User: The target is DNA-directed RNA polymerase subunit omega from Campylobacterota.

Target sequence: MQRMEEIAFKALNRVNNDRYLLANILFARIDELSKGAKPLVNMDVKKHKLTDIAMTEVAEGKIALSQIDQL

Starting minibinder: DEIDISAAIRSRLRRLLERLGDDGEFRLRIVTADGKTSSLTFEGEALKIVQKFAKKAEKAKNLEDILEIVSEGAELLKKLSQ

The two are predicted to dock like this:
Amino acid sequence: MQRMEEIAFKALNRVNNDRYLLANILFARIDELSKGAKPLVNMDVKKHKLTDIAMTEVAEGKIALSQIDQL
Amino acid sequence: DEIDISAAIRSRLRRLLERLGDDGEFRLRIVTADGKTSSLTFEGEALKIVQKFAKKAEKAKNLEDILEIVSEGAELLKKLSQ
């Protein structure tokens, strides 16, 4: 498969190179994956880091930020 | 607006995140390719960790550092939730 550096580059392109935004998306998704959410890419949580799974999900357009609410 | 976040929406979301700082509370809503939505609220110590590591990722010298920085933050968030 692709190296994680190449995947990170694609993920940044999805968020217009906004690293701050990307990190927030990843933290939210990693939390979901840690609670049992199924990966939307062909990666097994037992074989891959959740960070790598979440980054790949962004890179492949499987997840995106839709809204932020201030509470 | 759409499944592709426009430049205007990204700018608004980023400014909102920066204005909240370390002591606010916010909710991220994520859409997935299967049409589902989910949300996660960041507050308290979790918010502080998320903002600290997102700022580190913004300043990282290379892409590999972003992965490591997020991994470190995620481990702290996991530890906090125990």
């Amino acid at each position: 498969m692709q190296r994680m550096e190449e995947i990170a580059f694609k993920a940044l392109n999805r968020v217009n190179n906004d690293r701050y935004l990307l990190a927030n998306i990843l933290f939210a998704r990693i939390d979901e994956l840690s609670k049992g959410a199924k990966p939307l890419v062909n990666m097994d949580v037992k074989k891959h880091k959740l960070t790598d799974i979440a980054m790949t999900e962004v890179a492949e357009g499987k997840i995106a930020l839709s809204q932020i609410d201030q509470l | 607006d759409e499944i592709d976040i426009s430049a205007a929406i990204r700018s608004r979301l980023r400014r909102l995140l920066e204005r909240l700082g370390d002591d606010g509370e916010f909710r991220l809503r994520i859409v997935t390719a299967d049409g589902k939505t989910s949300s996660l609220t960041f507050e308290g110590e979790a918010l502080k960790i998320v903002q600290k590591f997102a700022k580190k990722a913004e300043k990282a010298k290379n892409l590999e550092d972003i992965l490591e920085i997020v991994s470190e933050g995620a481990e702290l968030l996991k530890k906090l939730s125990q």

Expert: All structures and binding outcomes here are predicted rather than measured.

User: What does the binder substitution R19->K do?

Expert: Predicted binding is essentially unchanged, so the parent sequence stays. Neither arginine nor lysine makes a lasting target contact from this position in helix 1.

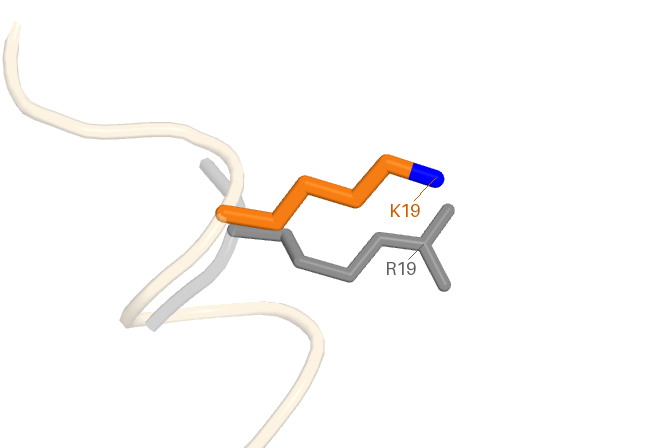
R19->K, with the old side chain gray and the new one orange; target residues, blue in close-ups, are too distant to appear. Here and below, any dashes link polar atoms that lie close in one sampled model; the text follows the consensus of the predictions, so the two can differ.

User: How about I30->Q in strand 1 with L63->F in helix 3?

Expert: This variant is predicted to bind worse and is dropped. Glutamine gives up packing against target A28 and I63, instead touching L65 and hydrogen bonding to the I25 backbone. Phenylalanine extends from target F9 to E5, A8 and L12. A polar amide may suit its nonpolar surroundings poorly, but either substitution could be responsible.

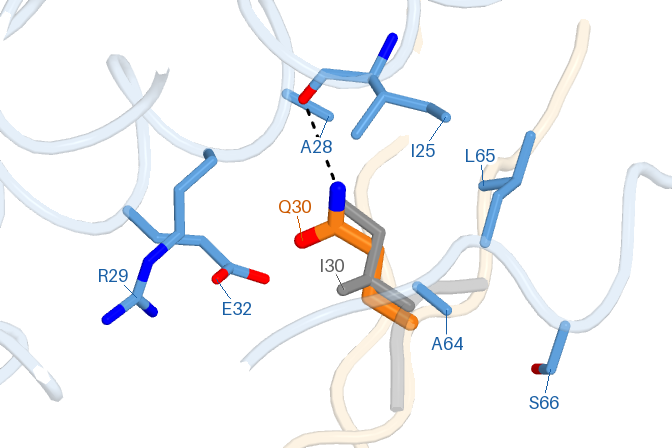
I30->Q among target I25, A28 and L65.

User: And R10->I in helix 1?

Expert: The predicted effect is positive, and I10 joins the parent sequence. Arginine lies against target V15 and L21, isoleucine against V15 and N16. Binder D1 and I3 also gain backbone hydrogen bonds to target K62 and R14, respectively. A compact hydrophobic residue may help the binder's N-terminus settle onto the target.

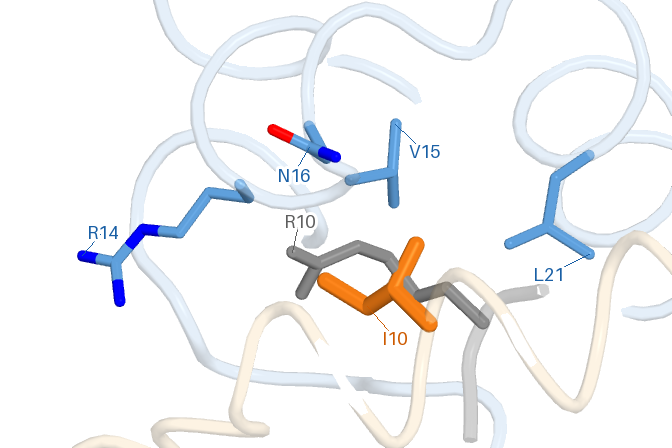
R10->I beside target V15, N16 and L21.

User: What happens with L17->R in the same helix?

Expert: It is a poorer predicted binder, so leucine stays. Leucine contacts target Y20, L21, N24 and I68, whereas arginine keeps only Y20, and the new N-terminal hydrogen bonds disappear. This largely nonpolar patch probably accommodates a charge poorly.

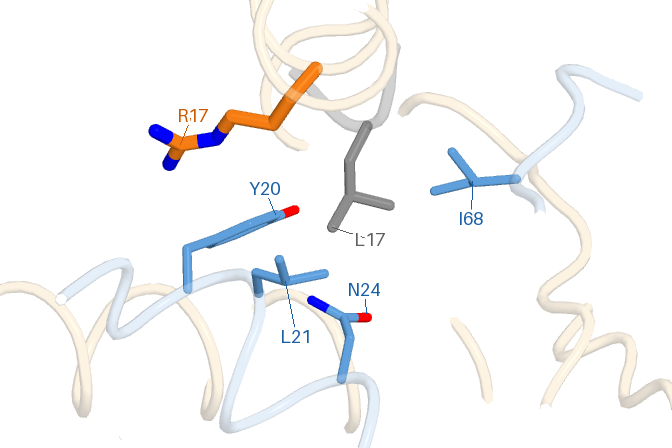
L17->R with target Y20, L21, N24 and I68.

User: What about combining V31->I, A54->S, A57->V and G73->A?

Expert: The combination is predicted to bind far more weakly and is discarded. In strand 1, I31 keeps valine's contacts with target A64 and S66. In helix 2, S54 adds a hydrogen bond to target N24, and V57 presses more closely on target R19 and A23. A73 in helix 3 firms up contact with target F27. The binder's N-terminus loses backbone hydrogen bonds, but the local contacts do not explain the large decline.

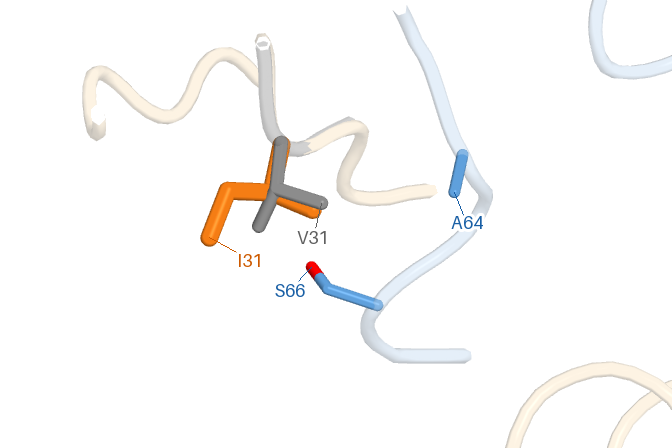
V31->I next to target A64 and S66.

User: How does I30->F fare alone?

Expert: It is predicted to bind about equally well, and isoleucine remains. The ring keeps target A28 and adds I25, I63 and L65, while binder V31 and T41 lose some packing. The site seems to accept a larger hydrophobe without a net benefit.

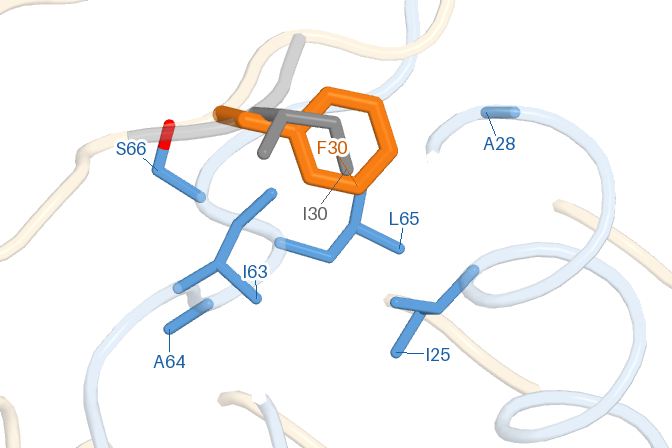
I30->F amid target I25, A28, I63 and L65.

User: And I10->H together with L17->E?

Expert: The predicted effect is negative, and neither is kept. Histidine leaves target V15 and N16 to hydrogen bond with D18. Glutamate, like arginine before it, retains only target Y20. That suggests position 17 disfavors either charge, although histidine may share the blame.

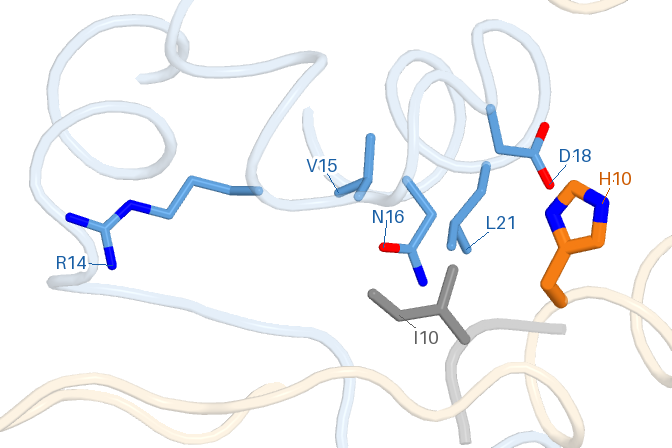
I10->H near target V15, N16 and D18.

User: What comes of I3->K, E25->Q, Q51->A and K55->I?

Expert: This is a much poorer predicted binder, so the parent sequence stands. Binder I3 makes backbone hydrogen bonds to target R14 and G61 and rests against I63 and A64; lysine loses all of this. In helix 2, A51 gives up a hydrogen bond to target Y20, while I55 still touches that ring. Q25 preserves the strand pairing with target L71. The losses at positions 3 and 51 are plausible causes.

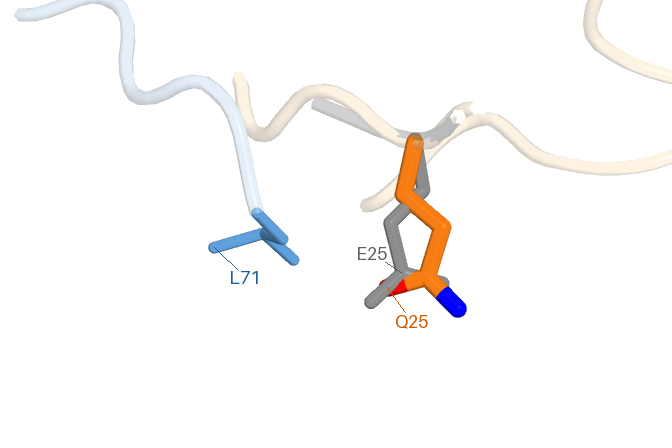
E25->Q alongside target L71.

User: Does N62->S, in the loop before helix 3, matter?

Expert: The predicted effect is neutral, and asparagine stays. Neither residue engages the target consistently.

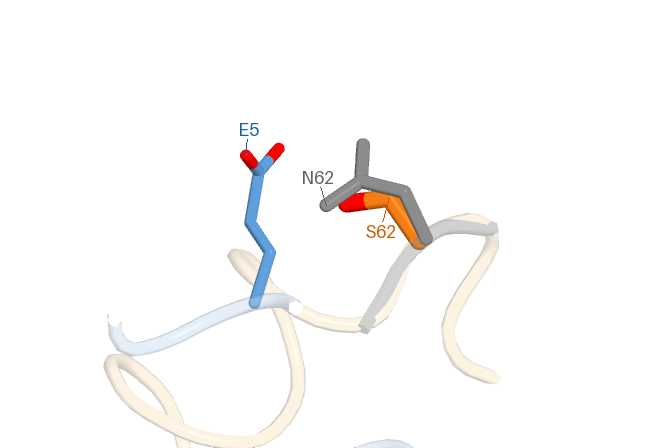
N62->S with target E5.

User: What of V31->I, K59->E, L63->F and A74->G?

Expert: The variant is predicted to bind more weakly and is set aside. I31 keeps the same contacts, and E59, like lysine, only grazes target R19. F63 again spreads over target E5, A8, F9 and L12, while G74 loses alanine's packing against target I30. Glycine may also loosen helix 3, though no single cause is isolated.

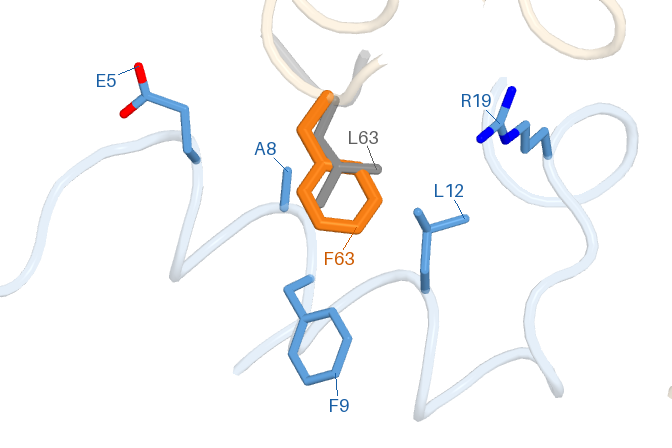
L63->F against target E5, A8, F9 and L12.

User: How about D1->E with R14->I?

Expert: The predicted effect is strongly negative, so both are rejected. E1 loses aspartate's salt bridge and backbone hydrogen bond to target K62. In helix 1, isoleucine forfeits the salt bridge to target D18, keeping Y20 and adding N24 and I68. Binder E2 and I3 lose polar contacts too. The added packing apparently cannot replace these interactions.

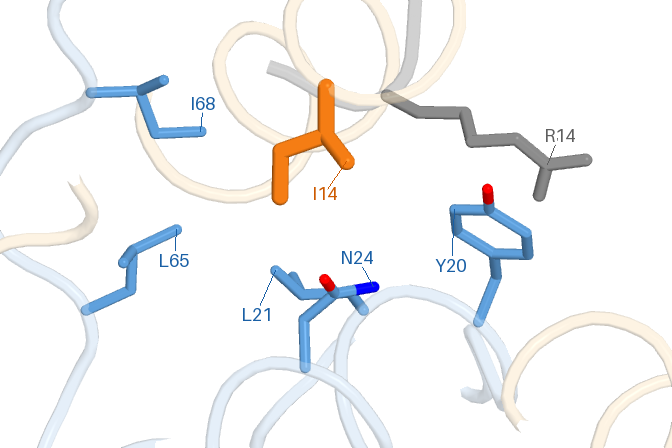
R14->I near target Y20, N24 and I68, with the old binder overlaid on the new pose.

User: And E2->K, E25->I, F42->S and A57->Y?

Expert: Together they are predicted to bind far worse, and none carries forward. K2 turns a salt bridge with target R14 into a meeting of like charges. In strand 2, serine loses phenylalanine's packing against target F27 and A28. I25 still pairs with target L71, and Y57 lies against target R19, L22 and A23. Repulsion and lost aromatic packing could both contribute.

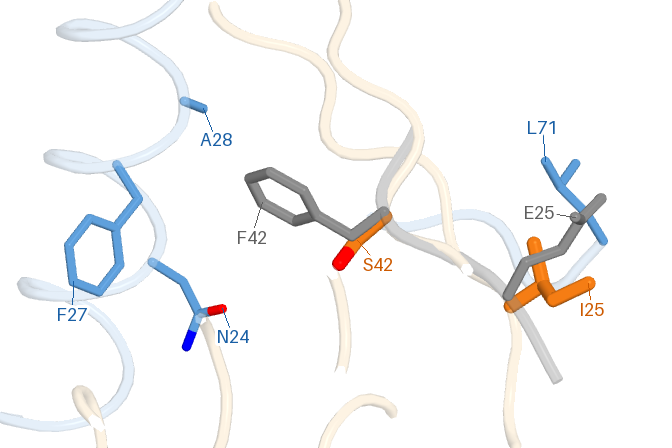
E25->I and F42->S with target F27, A28 and L71.

User: What do F26->I and R29->T do in strand 1?

Expert: The pair is predicted to bind more tightly and enters the parent sequence. I26 has less contact with target I68. T29 loses the salt bridge to target D69 but keeps the backbone hydrogen bonds to S66 and Q67. Binder L13 picks up target L21, and binder I30 picks up target R29 and I63. Both new residues are beta-branched and may stabilize the strand, as their own contacts do not explain the gain.

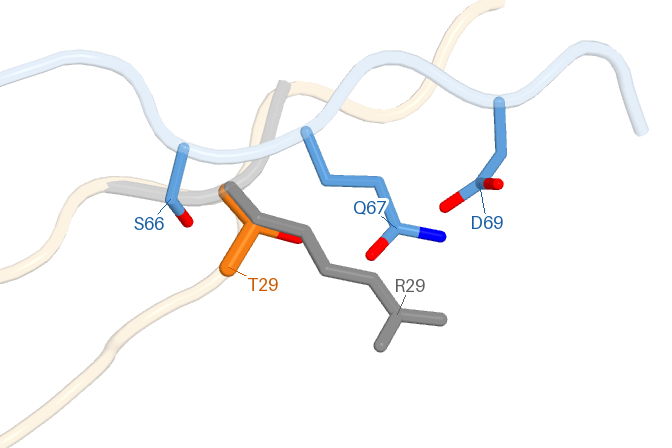
R29->T beside target S66, Q67 and D69.

User: What about L13->F, L17->A, A54->N and L77->R?

Expert: Predicted binding is far weaker, leaving the parent sequence as it is. In helix 1, F13 abandons target L21, L65 and Q67 for Y20 and N24, while A17 loses nearly all of leucine's packing. N54 adds a hydrogen bond to target N24, and R77 in helix 3 a salt bridge to target D31. These polar gains may be outweighed by disturbed packing along helix 1.

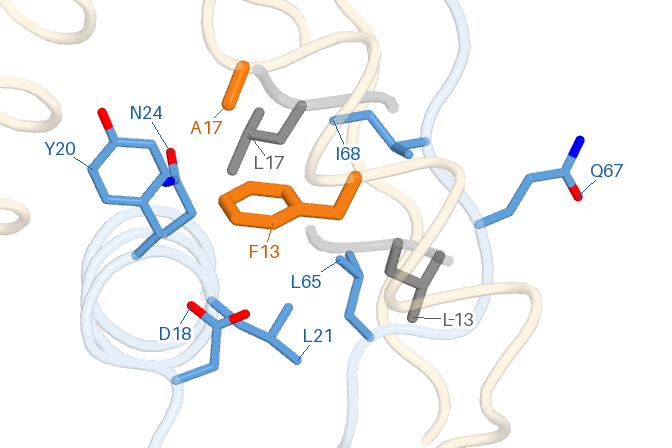
L13->F and L17->A among target Y20, L21, N24, L65 and I68.

User: How do E2->P, I30->L, K55->E and L67->F fare?

Expert: They make a better predicted binder, which becomes the parent sequence. In helix 3, F67 keeps target M4 and M55 and adds I7, A8, T51 and D52. L30 adds target L65 to isoleucine's contacts. P2 trades the salt bridge with target R14 for packing against G61, and E55 mostly leaves target Y20. Fuller hydrophobic packing is a plausible reason, though the credit belongs to the set.

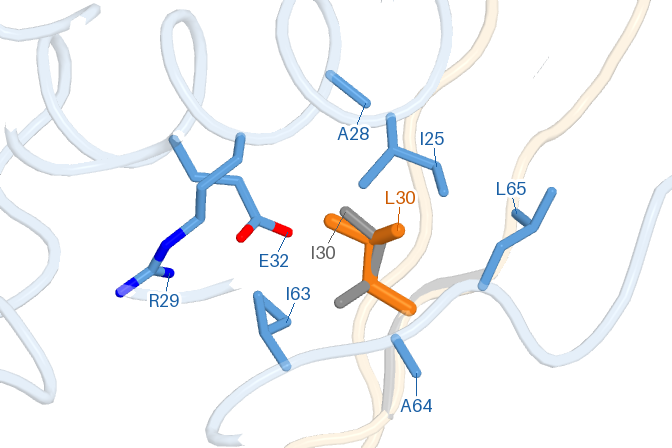
I30->L amid target A28, R29, I63 and L65.

User: And A7->E, L13->A, R15->E and E75->A?

Expert: Predicted binding hardly changes, and they are not adopted. E7 hydrogen bonds to target N16, while A13 keeps target L21 and I68 but loses L65 and Q67. Positions 15 and 75 have no lasting contacts either way. Binder I5 now reaches target A64 and L65, perhaps compensating for the smaller side chain.

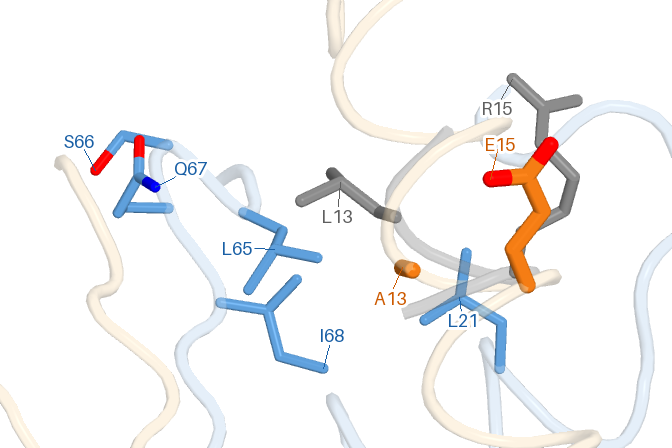
L13->A and R15->E with target L21, L65, Q67 and I68.

User: What happens with T29->K, Q51->F, F67->S and G73->Y?

Expert: This variant is predicted to bind much worse and is not retained. Its placement on the target is too uncertain to describe new contacts. In the parent sequence, T29 pairs with target S66 and Q67, Q51 hydrogen bonds to target Y20, F67 sits against target M4 and M55, and G73 skims target F27. Serine might leave a cavity and tyrosine might crowd the interface, but that is conjecture.

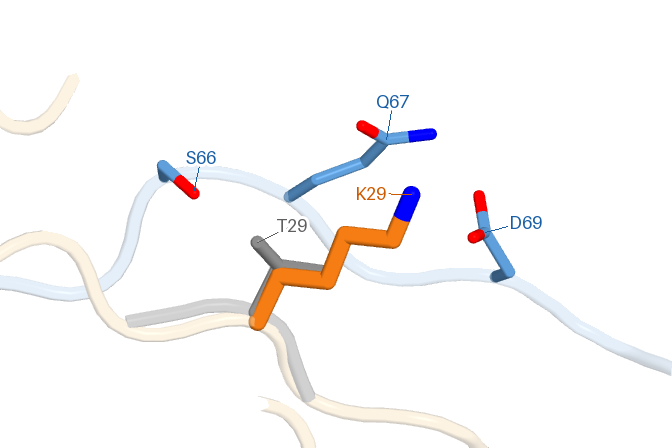
T29->K with target S66, Q67 and D69.

User: Which design is best overall, and what does this target want?

Expert: The best carries E2->P, R10->I, F26->I, R29->T, I30->L, K55->E and L67->F, and is predicted to bind far better than the start, with a confidently modelled interface.

Final sequence: DPIDISAAIISRLRRLLERLGDDGEIRLTLVTADGKTSSLTFEGEALKIVQKFAEKAEKAKNLEDIFEIVSEGAELLKKLSQ

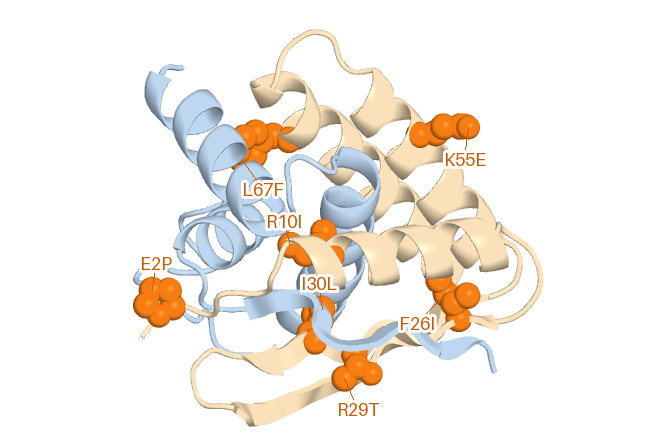
The final complex, with the target pale blue, the binder pale orange and substituted side chains as orange spheres.

The predictions favor backbone pairing from binder positions 25, 27, 29, 31 and 33 to the target's C-terminal stretch, surrounded by hydrophobic packing. That means aliphatic residues at binder 3, 10, 17 and 30, with phenylalanine also tolerated at 30, and aromatic rings at 42 and 67. Binder V50, F53, V70, A74 and L77 join F42 around target F27. The favored polar contacts include binder R14 with target D18 and binder Q51 with target Y20.

The predictions argue against charge at binder 17. Less directly, because the substitutions come in groups, they also disfavor lysine at 2 or 3, glutamine at 30, serine at 42 or 67, and changes that pull the binder's N-terminus off the target.